# A nanobody against the POTRA domain of BamA

BamA is the central component of the machinery that assembles bacterial outer membrane proteins. The target here is a POTRA domain from *Nitratidesulfovibrio vulgaris* BamA, and the site combines a helix bearing charged, polar and hydrophobic side chains with a neighbouring β-strand.

Target sequence: YKLGKIGFDGELIDTDERLLKVVKLDDHKKDNQYFALDVMQTDDKLLSDYYADYGYAFAEINSRTQKSAEEHVIDVTYVIRKR

Starting nanobody: EVQLLESGGGEVQPGGSLRLSCAASGFTFSRAYMSWYRQAPGKQREWVSTIKTDGSTYYAESVKGRFTISRDNAKNTLYLQMSSLRAEDTAVYYCAAYVLIAYDEDEGIEEHRLYWGQGTLVTVKP

All structures and binding outcomes here are computed predictions rather than experimental measurements. Residues are numbered sequentially along each chain, without an antibody numbering scheme. Every mutation is in the nanobody, and each design is built on and compared with the current lead, initially the starting sequence.

## Contacts across the helix and strand

The first design combines Ser35His, Arg113Tyr and Leu114Trp. In CDR1, Ser35 hydrogen-bonds to target Gln41; in CDR3, Arg113 forms a salt bridge with target Glu60 and Leu114 rests against target Gln41 and Asp44. The design is strongly disfavored by the calculation, which finds no reliable binding pose. Three new rings may crowd the interface while displacing polar contacts.

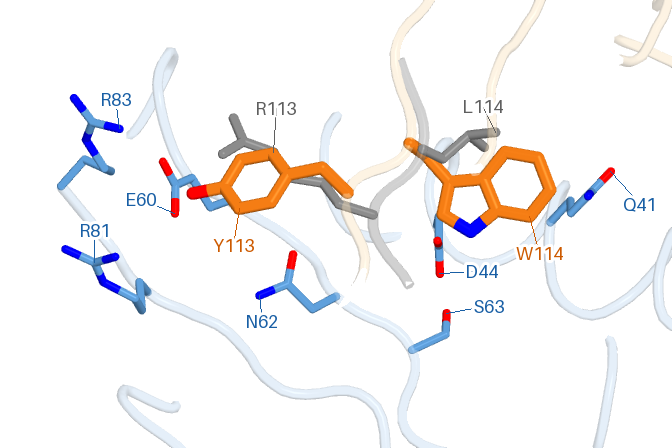
Arg113Tyr and Leu114Trp overlaid on the earlier pose, with old side chains gray, new ones orange and target residues, including Gln41, Asp44 and Glu60, blue. Dashes in these pictures mark polar contacts in a single prediction; a bond that most other predictions lack is treated as absent in the text.

Next come Tyr33Phe, Ser35Asp and Ile109Val. Tyr33 touches target Leu37, Ser35 bonds to target Gln41, and Ile109 spans target Arg64 and Gln66. This design is predicted to bind better and becomes the current lead, carrying all three mutations forward. Phe33 reaches target Asp38 as well as Leu37, Asp35 keeps the hydrogen bond, and Val109 loses target Gln66. Nanobody Lys52 gains a salt bridge to target Asp38, and Tyr98 a hydrogen bond to target Ser63. Removing the hydroxyl at position 33 may let the helix seat better.

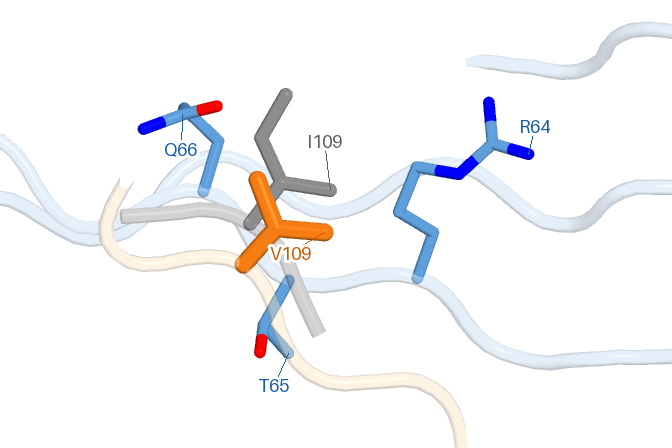
Ile109Val beside target Arg64, Thr65 and Gln66.

Tyr98Ile and Glu107Gly replace a ring contacting target Leu37, Met40, Gln41 and Ser63, and a residue whose backbone bonds to target Gln66. Predicted binding is about the same, so the current lead stays. Ile98 lies against target Gln41, Asp44 and Lys45, while nanobody Asp35 exchanges its hydrogen bond for a salt bridge to that lysine, perhaps offsetting the lost ring. Gly107 keeps the backbone bond, which needs no side chain.

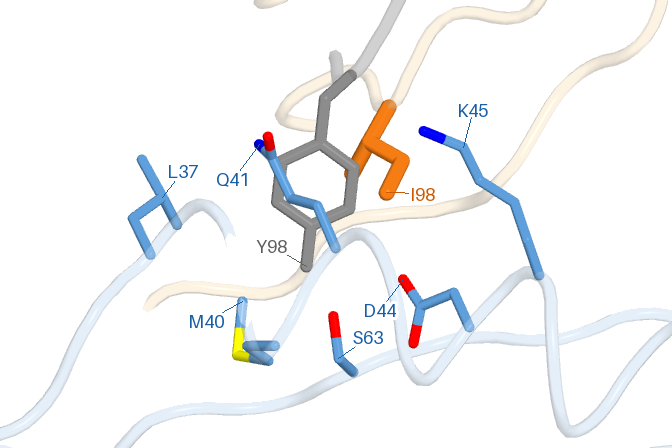
Tyr98Ile among target Leu37, Met40, Gln41, Asp44 and Lys45.

## The base of CDR3 and the helix

Gly108Glu is paired with Leu114Phe. Gly108 shares a main-chain hydrogen bond with target Lys67, and Leu114 now contacts target Gln41, Asp44 and Lys45. The modelled interaction gets much weaker, and no dependable pose remains to show which larger side chain is responsible.

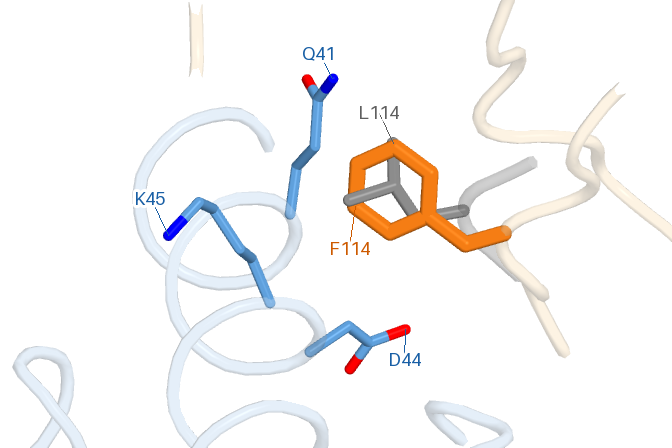
Leu114Phe near target Gln41, Asp44 and Lys45.

His112Thr and Leu114Glu alter the same helix-facing leucine and a histidine that touches target Leu37 and pairs with the backbone of target Ser63. Predicted binding is far worse, with no convincing pose. Repulsion between Glu114 and target Asp44 is one possible cause.

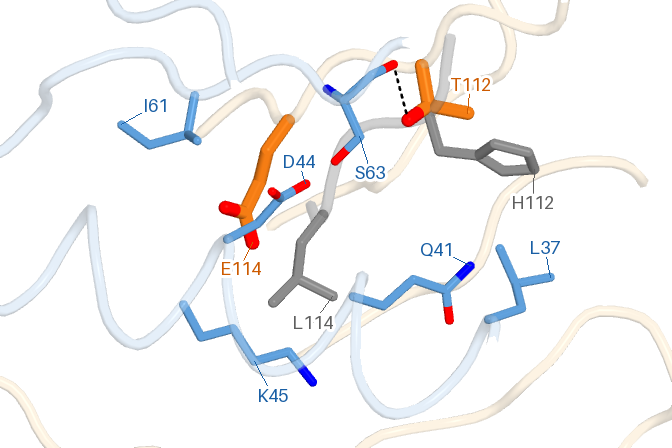
His112Thr and Leu114Glu with target Leu37, Asp44 and Ser63.

Another design introduces Glu110Thr, Glu111Asn and Leu114Arg. Glu110 bonds through its backbone to target Thr65, Glu111 forms a salt bridge with target Arg64, and Leu114 lies on the helix. The modelled interaction is essentially unchanged, and the current lead is retained. Thr110 adds a hydrogen bond to target Thr65, and Arg114 pairs with target Asp44 and bonds to the backbone of target Gln41. These gains may balance the salt bridge lost at position 111.

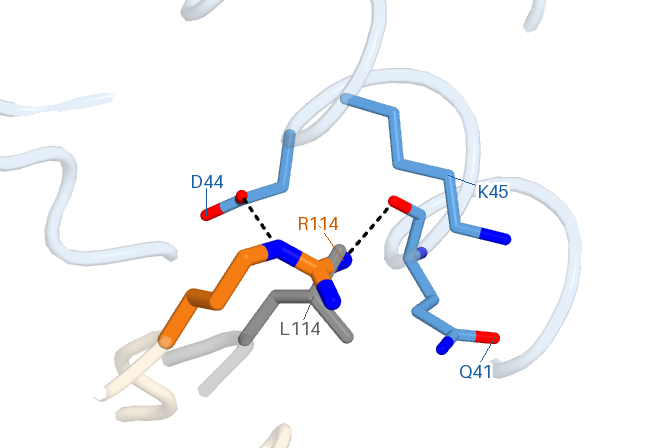
Leu114Arg beside target Gln41, Asp44 and Lys45.

Tyr98Lys, Val109Arg and Leu114Lys put positive charges in place of two helix contacts and the valine touching target Arg64. The calculation strongly disfavors the combination and cannot place it reliably. Lost packing and repulsion from target Lys45 and Arg64 could both contribute.

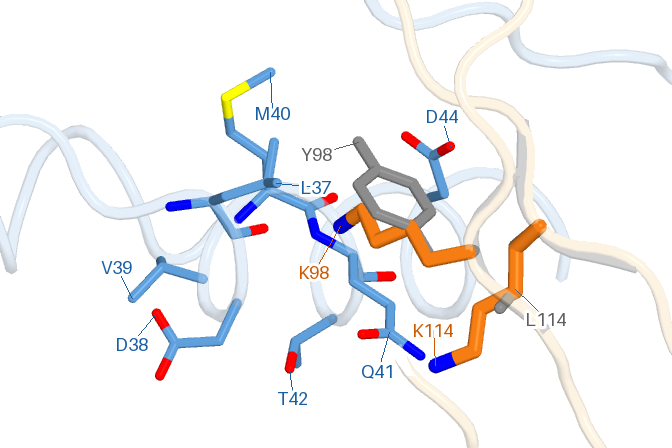
Tyr98Lys and Leu114Lys overlaid on the earlier pose near target Met40, Gln41 and Asp44.

## Around the helix and the far end of the strand

Lys52Glu, Gly108Asp and Val109Ile change residues contacting target Asp38, Lys67 and Arg64, respectively. The design is predicted to bind worse. Asp108 keeps its backbone bond and leans on target Lys67, and Ile109 reaches target Gln66. However, Glu52 now places a negative charge beside target Asp38, which plausibly outweighs the added packing.

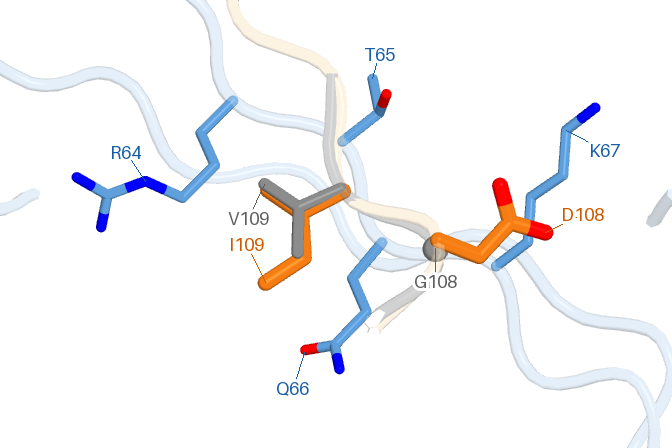
Gly108Asp and Val109Ile along target Arg64 to Lys67.

Gly108Asp returns with Leu114Phe, changing the backbone partner of target Lys67 and the leucine on the helix. The modelled interaction gets weaker. Asp108 again lies against that lysine, but Phe114 retains only target Gln41, suggesting that a flat ring fits less well than branched leucine. The loss is smaller than with Gly108Glu and Leu114Phe, so aspartate seems better tolerated than glutamate at 108 in this setting.

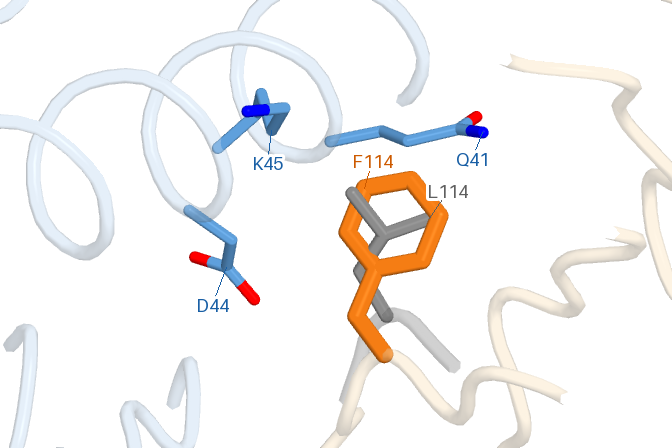
Leu114Phe with target Gln41, Asp44 and Lys45.

Lys52Asn and Leu114Tyr replace the charge partner of target Asp38 and the leucine spanning target Gln41, Asp44 and Lys45. Predicted binding falls sharply, and the pose is uncertain. A missing salt bridge may compound the difficulty of fitting a ring at 114.

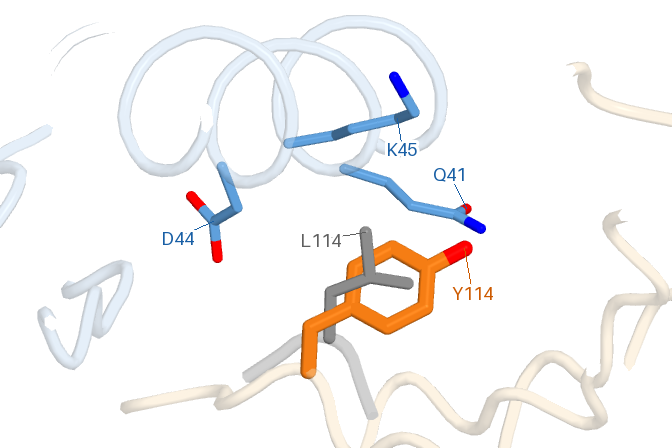
Leu114Tyr near target Gln41, Asp44 and Lys45.

Phe33Tyr, Val109Ile and Leu114Phe alter the contacts with target Leu37 and Asp38, with target Arg64, and with the helix around target Asp44. The calculation disfavors this design. Although Ile109 adds target Gln66, Tyr33 loses target Asp38 and Phe114 only grazes the surface, so looser helix packing is the likely cost.

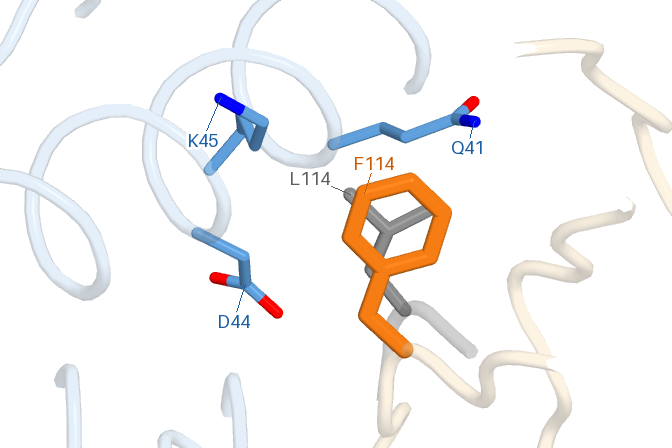
Leu114Phe and the target helix at Gln41, Asp44 and Lys45.

## Side chains along the strand

Ile101Met and Arg113Tyr change a residue that just brushes target Asn62 and the arginine paired with target Glu60. The design is predicted to bind far worse and has no well-defined pose. Losing the salt bridge is the likelier explanation, though an effect of methionine on the loop cannot be excluded.

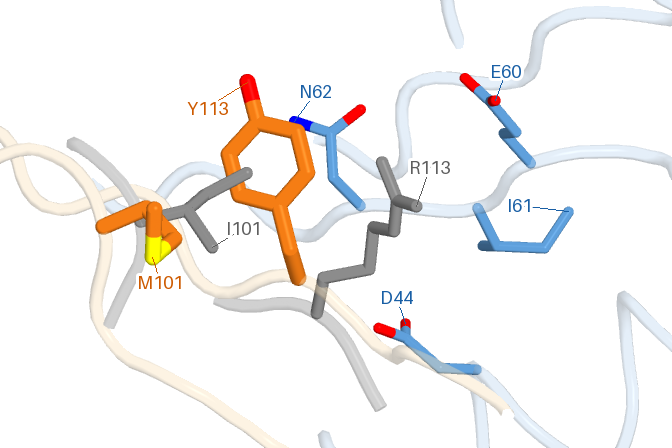
Arg113Tyr and Ile101Met near target Glu60, Ile61 and Asn62.

His112Asn, Arg113Gly and Leu114Arg rewrite consecutive residues that contact target Ser63, target Glu60 and the helix. The modelled interaction becomes much weaker, with no trustworthy pose. Arg114 is tolerated in an earlier design, so suspicion falls on the loss of histidine packing and the salt bridge, or on glycine's flexibility.

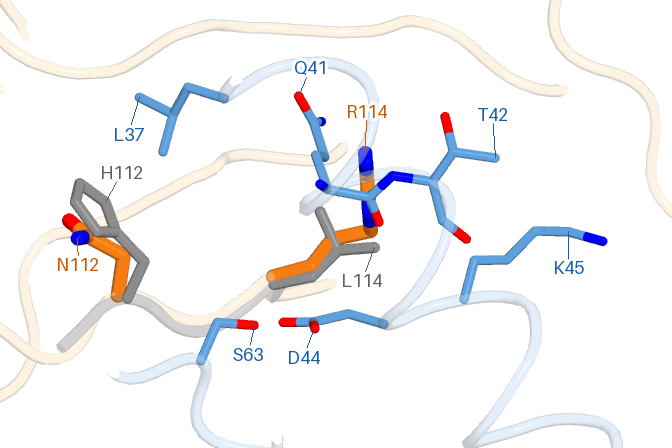
Leu114Arg and His112Asn overlaid on the earlier pose near target Leu37, Asp44 and Ser63.

Asp35Ser and Val109Ile restore starting residues where aspartate bonds to target Gln41 and valine touches target Arg64. This design is strongly favored by the calculation and becomes the current lead. Ser35 keeps the hydrogen bond, and the longer Ile109 regains target Gln66. Extra packing may help, as may avoiding the cost of taking a carboxylate out of water, but the two effects are not separated.

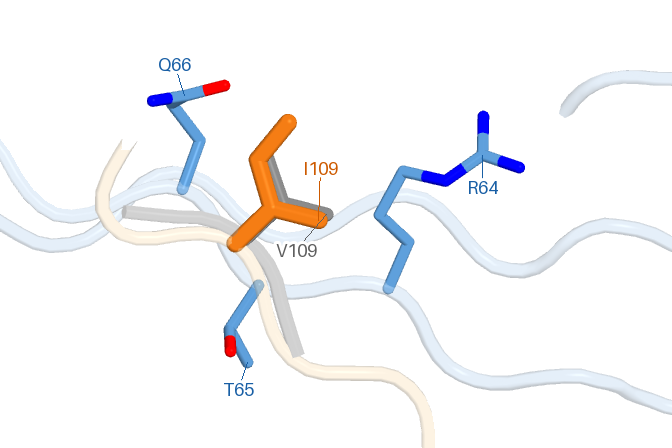
Val109Ile beside target Arg64, Thr65 and Gln66.

Phe33Ser and Arg113Phe replace the ring against target Leu37 and Asp38 and the arginine that now bonds to both target Glu60 and Asn62. Predicted binding is worse. Ser33 scarcely reaches the target, and nanobody Lys52 loses its salt bridge. Phe113 lies along target Glu60, Ile61 and Asn62, but this packing apparently cannot make up for the combined losses.

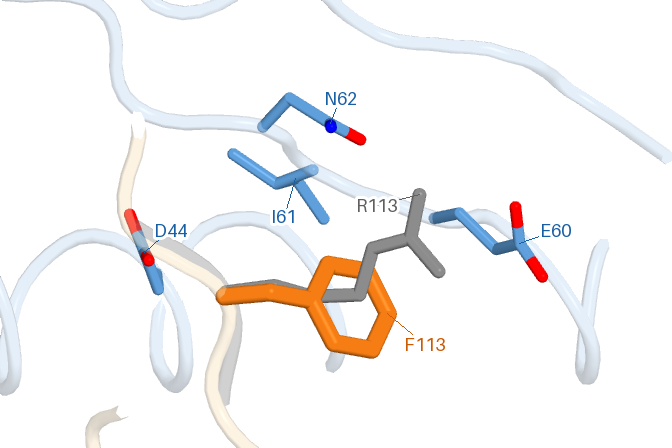
Arg113Phe with target Glu60, Ile61 and Asn62.

## The helix face from Leu37 to Lys45

Ser35Gln, Tyr98His and Glu111Tyr alter the hydrogen bond to target Gln41, the ring bridging helix and strand, and the salt bridge to target Arg64. The calculation strongly disfavors the design. Without a reliable pose, the contacts cannot explain which change matters most.

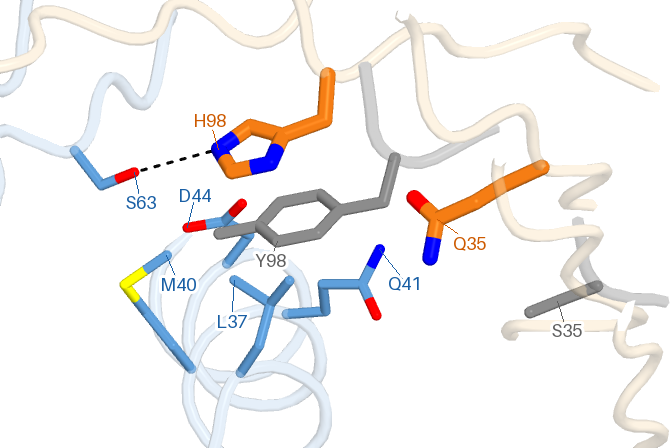
Tyr98His and Ser35Gln near target Met40, Gln41 and Ser63.

Phe33Tyr, Lys52Glu and Gly108Asp change both partners of target Asp38 and the glycine paired with target Lys67. The modelled interaction gets much weaker. Asp108 preserves the backbone bond, but Tyr33 touches only target Leu37, Glu52 makes no lasting contact, and nanobody Tyr98 loses target Met40. Framework contacts also rearrange, suggesting a shifted fit on the helix.

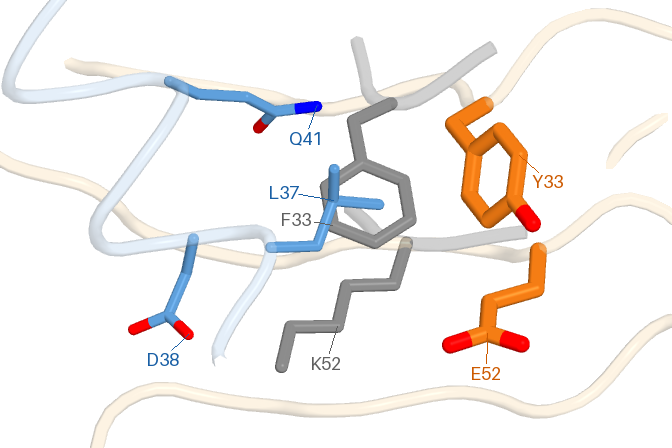
Phe33Tyr and Lys52Glu near target Leu37, Asp38 and Gln41.

Phe33Tyr and Lys52Glu, again changing the partners of target Asp38, are next joined by His112Tyr, at a histidine now touching target Leu37 and Met40. This design is also predicted to bind far worse. Tyr112 keeps its backbone bond to target Ser63 but loses the helix contacts. Positions 33 and 52 again let go of target Asp38, pointing to a shared cause.

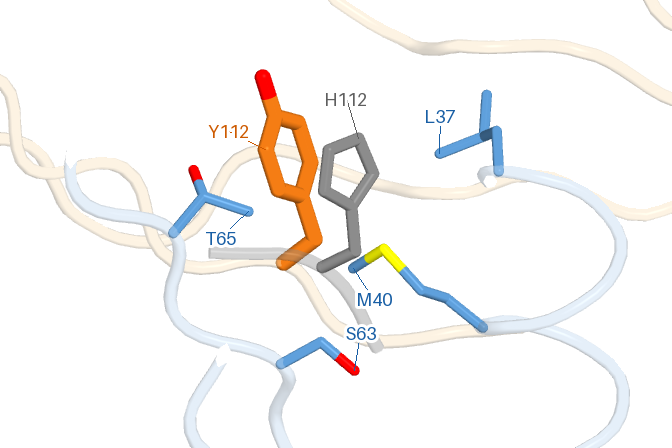
His112Tyr among target Leu37, Met40, Ser63 and Thr65.

Tyr98Met and Leu114Asp replace two side chains that both rest on target Gln41 and Asp44. Predicted binding drops steeply, and no credible pose emerges. Methionine cannot reproduce the hydroxyl bond to target Ser63, and Asp114 may repel target Asp44.

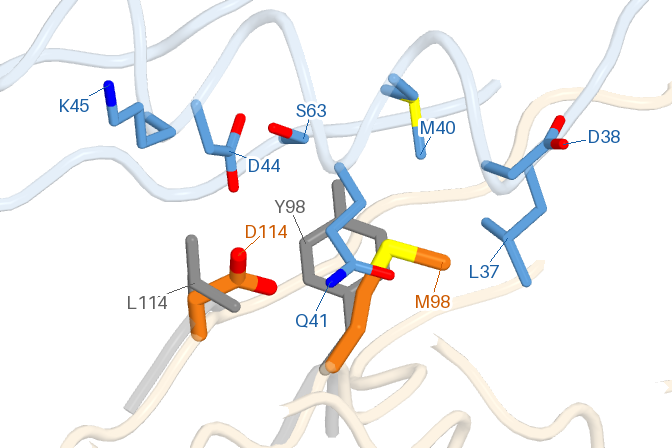
Tyr98Met and Leu114Asp overlaid on the earlier pose near target Gln41, Asp44 and Ser63.

## The interface as a whole

The best design overall is the one produced by Asp35Ser and Val109Ile: EVQLLESGGGEVQPGGSLRLSCAASGFTFSRAFMSWYRQAPGKQREWVSTIKTDGSTYYAESVKGRFTISRDNAKNTLYLQMSSLRAEDTAVYYCAAYVLIAYDEDEGIEEHRLYWGQGTLVTVKP

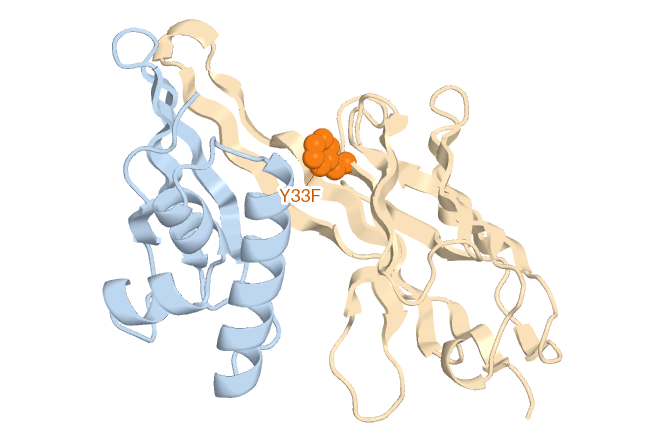
The final complex, with the target pale blue, the nanobody pale orange and Tyr33Phe as orange spheres.

The two reversions leave Tyr33Phe as the only difference from the start. That mutation therefore accounts for the large predicted improvement over the starting nanobody, although confidence in the modelled interface is only moderate.

On the helix, the predictions favor phenylalanine at 33 against target Leu37 and Asp38, lysine at 52 to pair with that aspartate, and a small, neutral hydrogen-bonding residue at 35 for target Gln41. Nanobody Tyr98 and His112 bridge helix and strand, while Leu114 covers target Gln41, Asp44 and Lys45.

Along the strand, they favor backbone pairing through nanobody positions 108, 110 and 112, isoleucine at 109, and salt bridges from Glu111 and Arg113 to target Arg64 and Glu60. There is some latitude, since designs containing Ile98, or Asn111 with Arg114, hold level while forming other contacts.

The calculation disfavors designs with an acid at 52 or 108, a ring or acid at 114, or a replacement for His112 or Arg113. Each of these appears only alongside other mutations, so they are patterns to avoid rather than individually established penalties.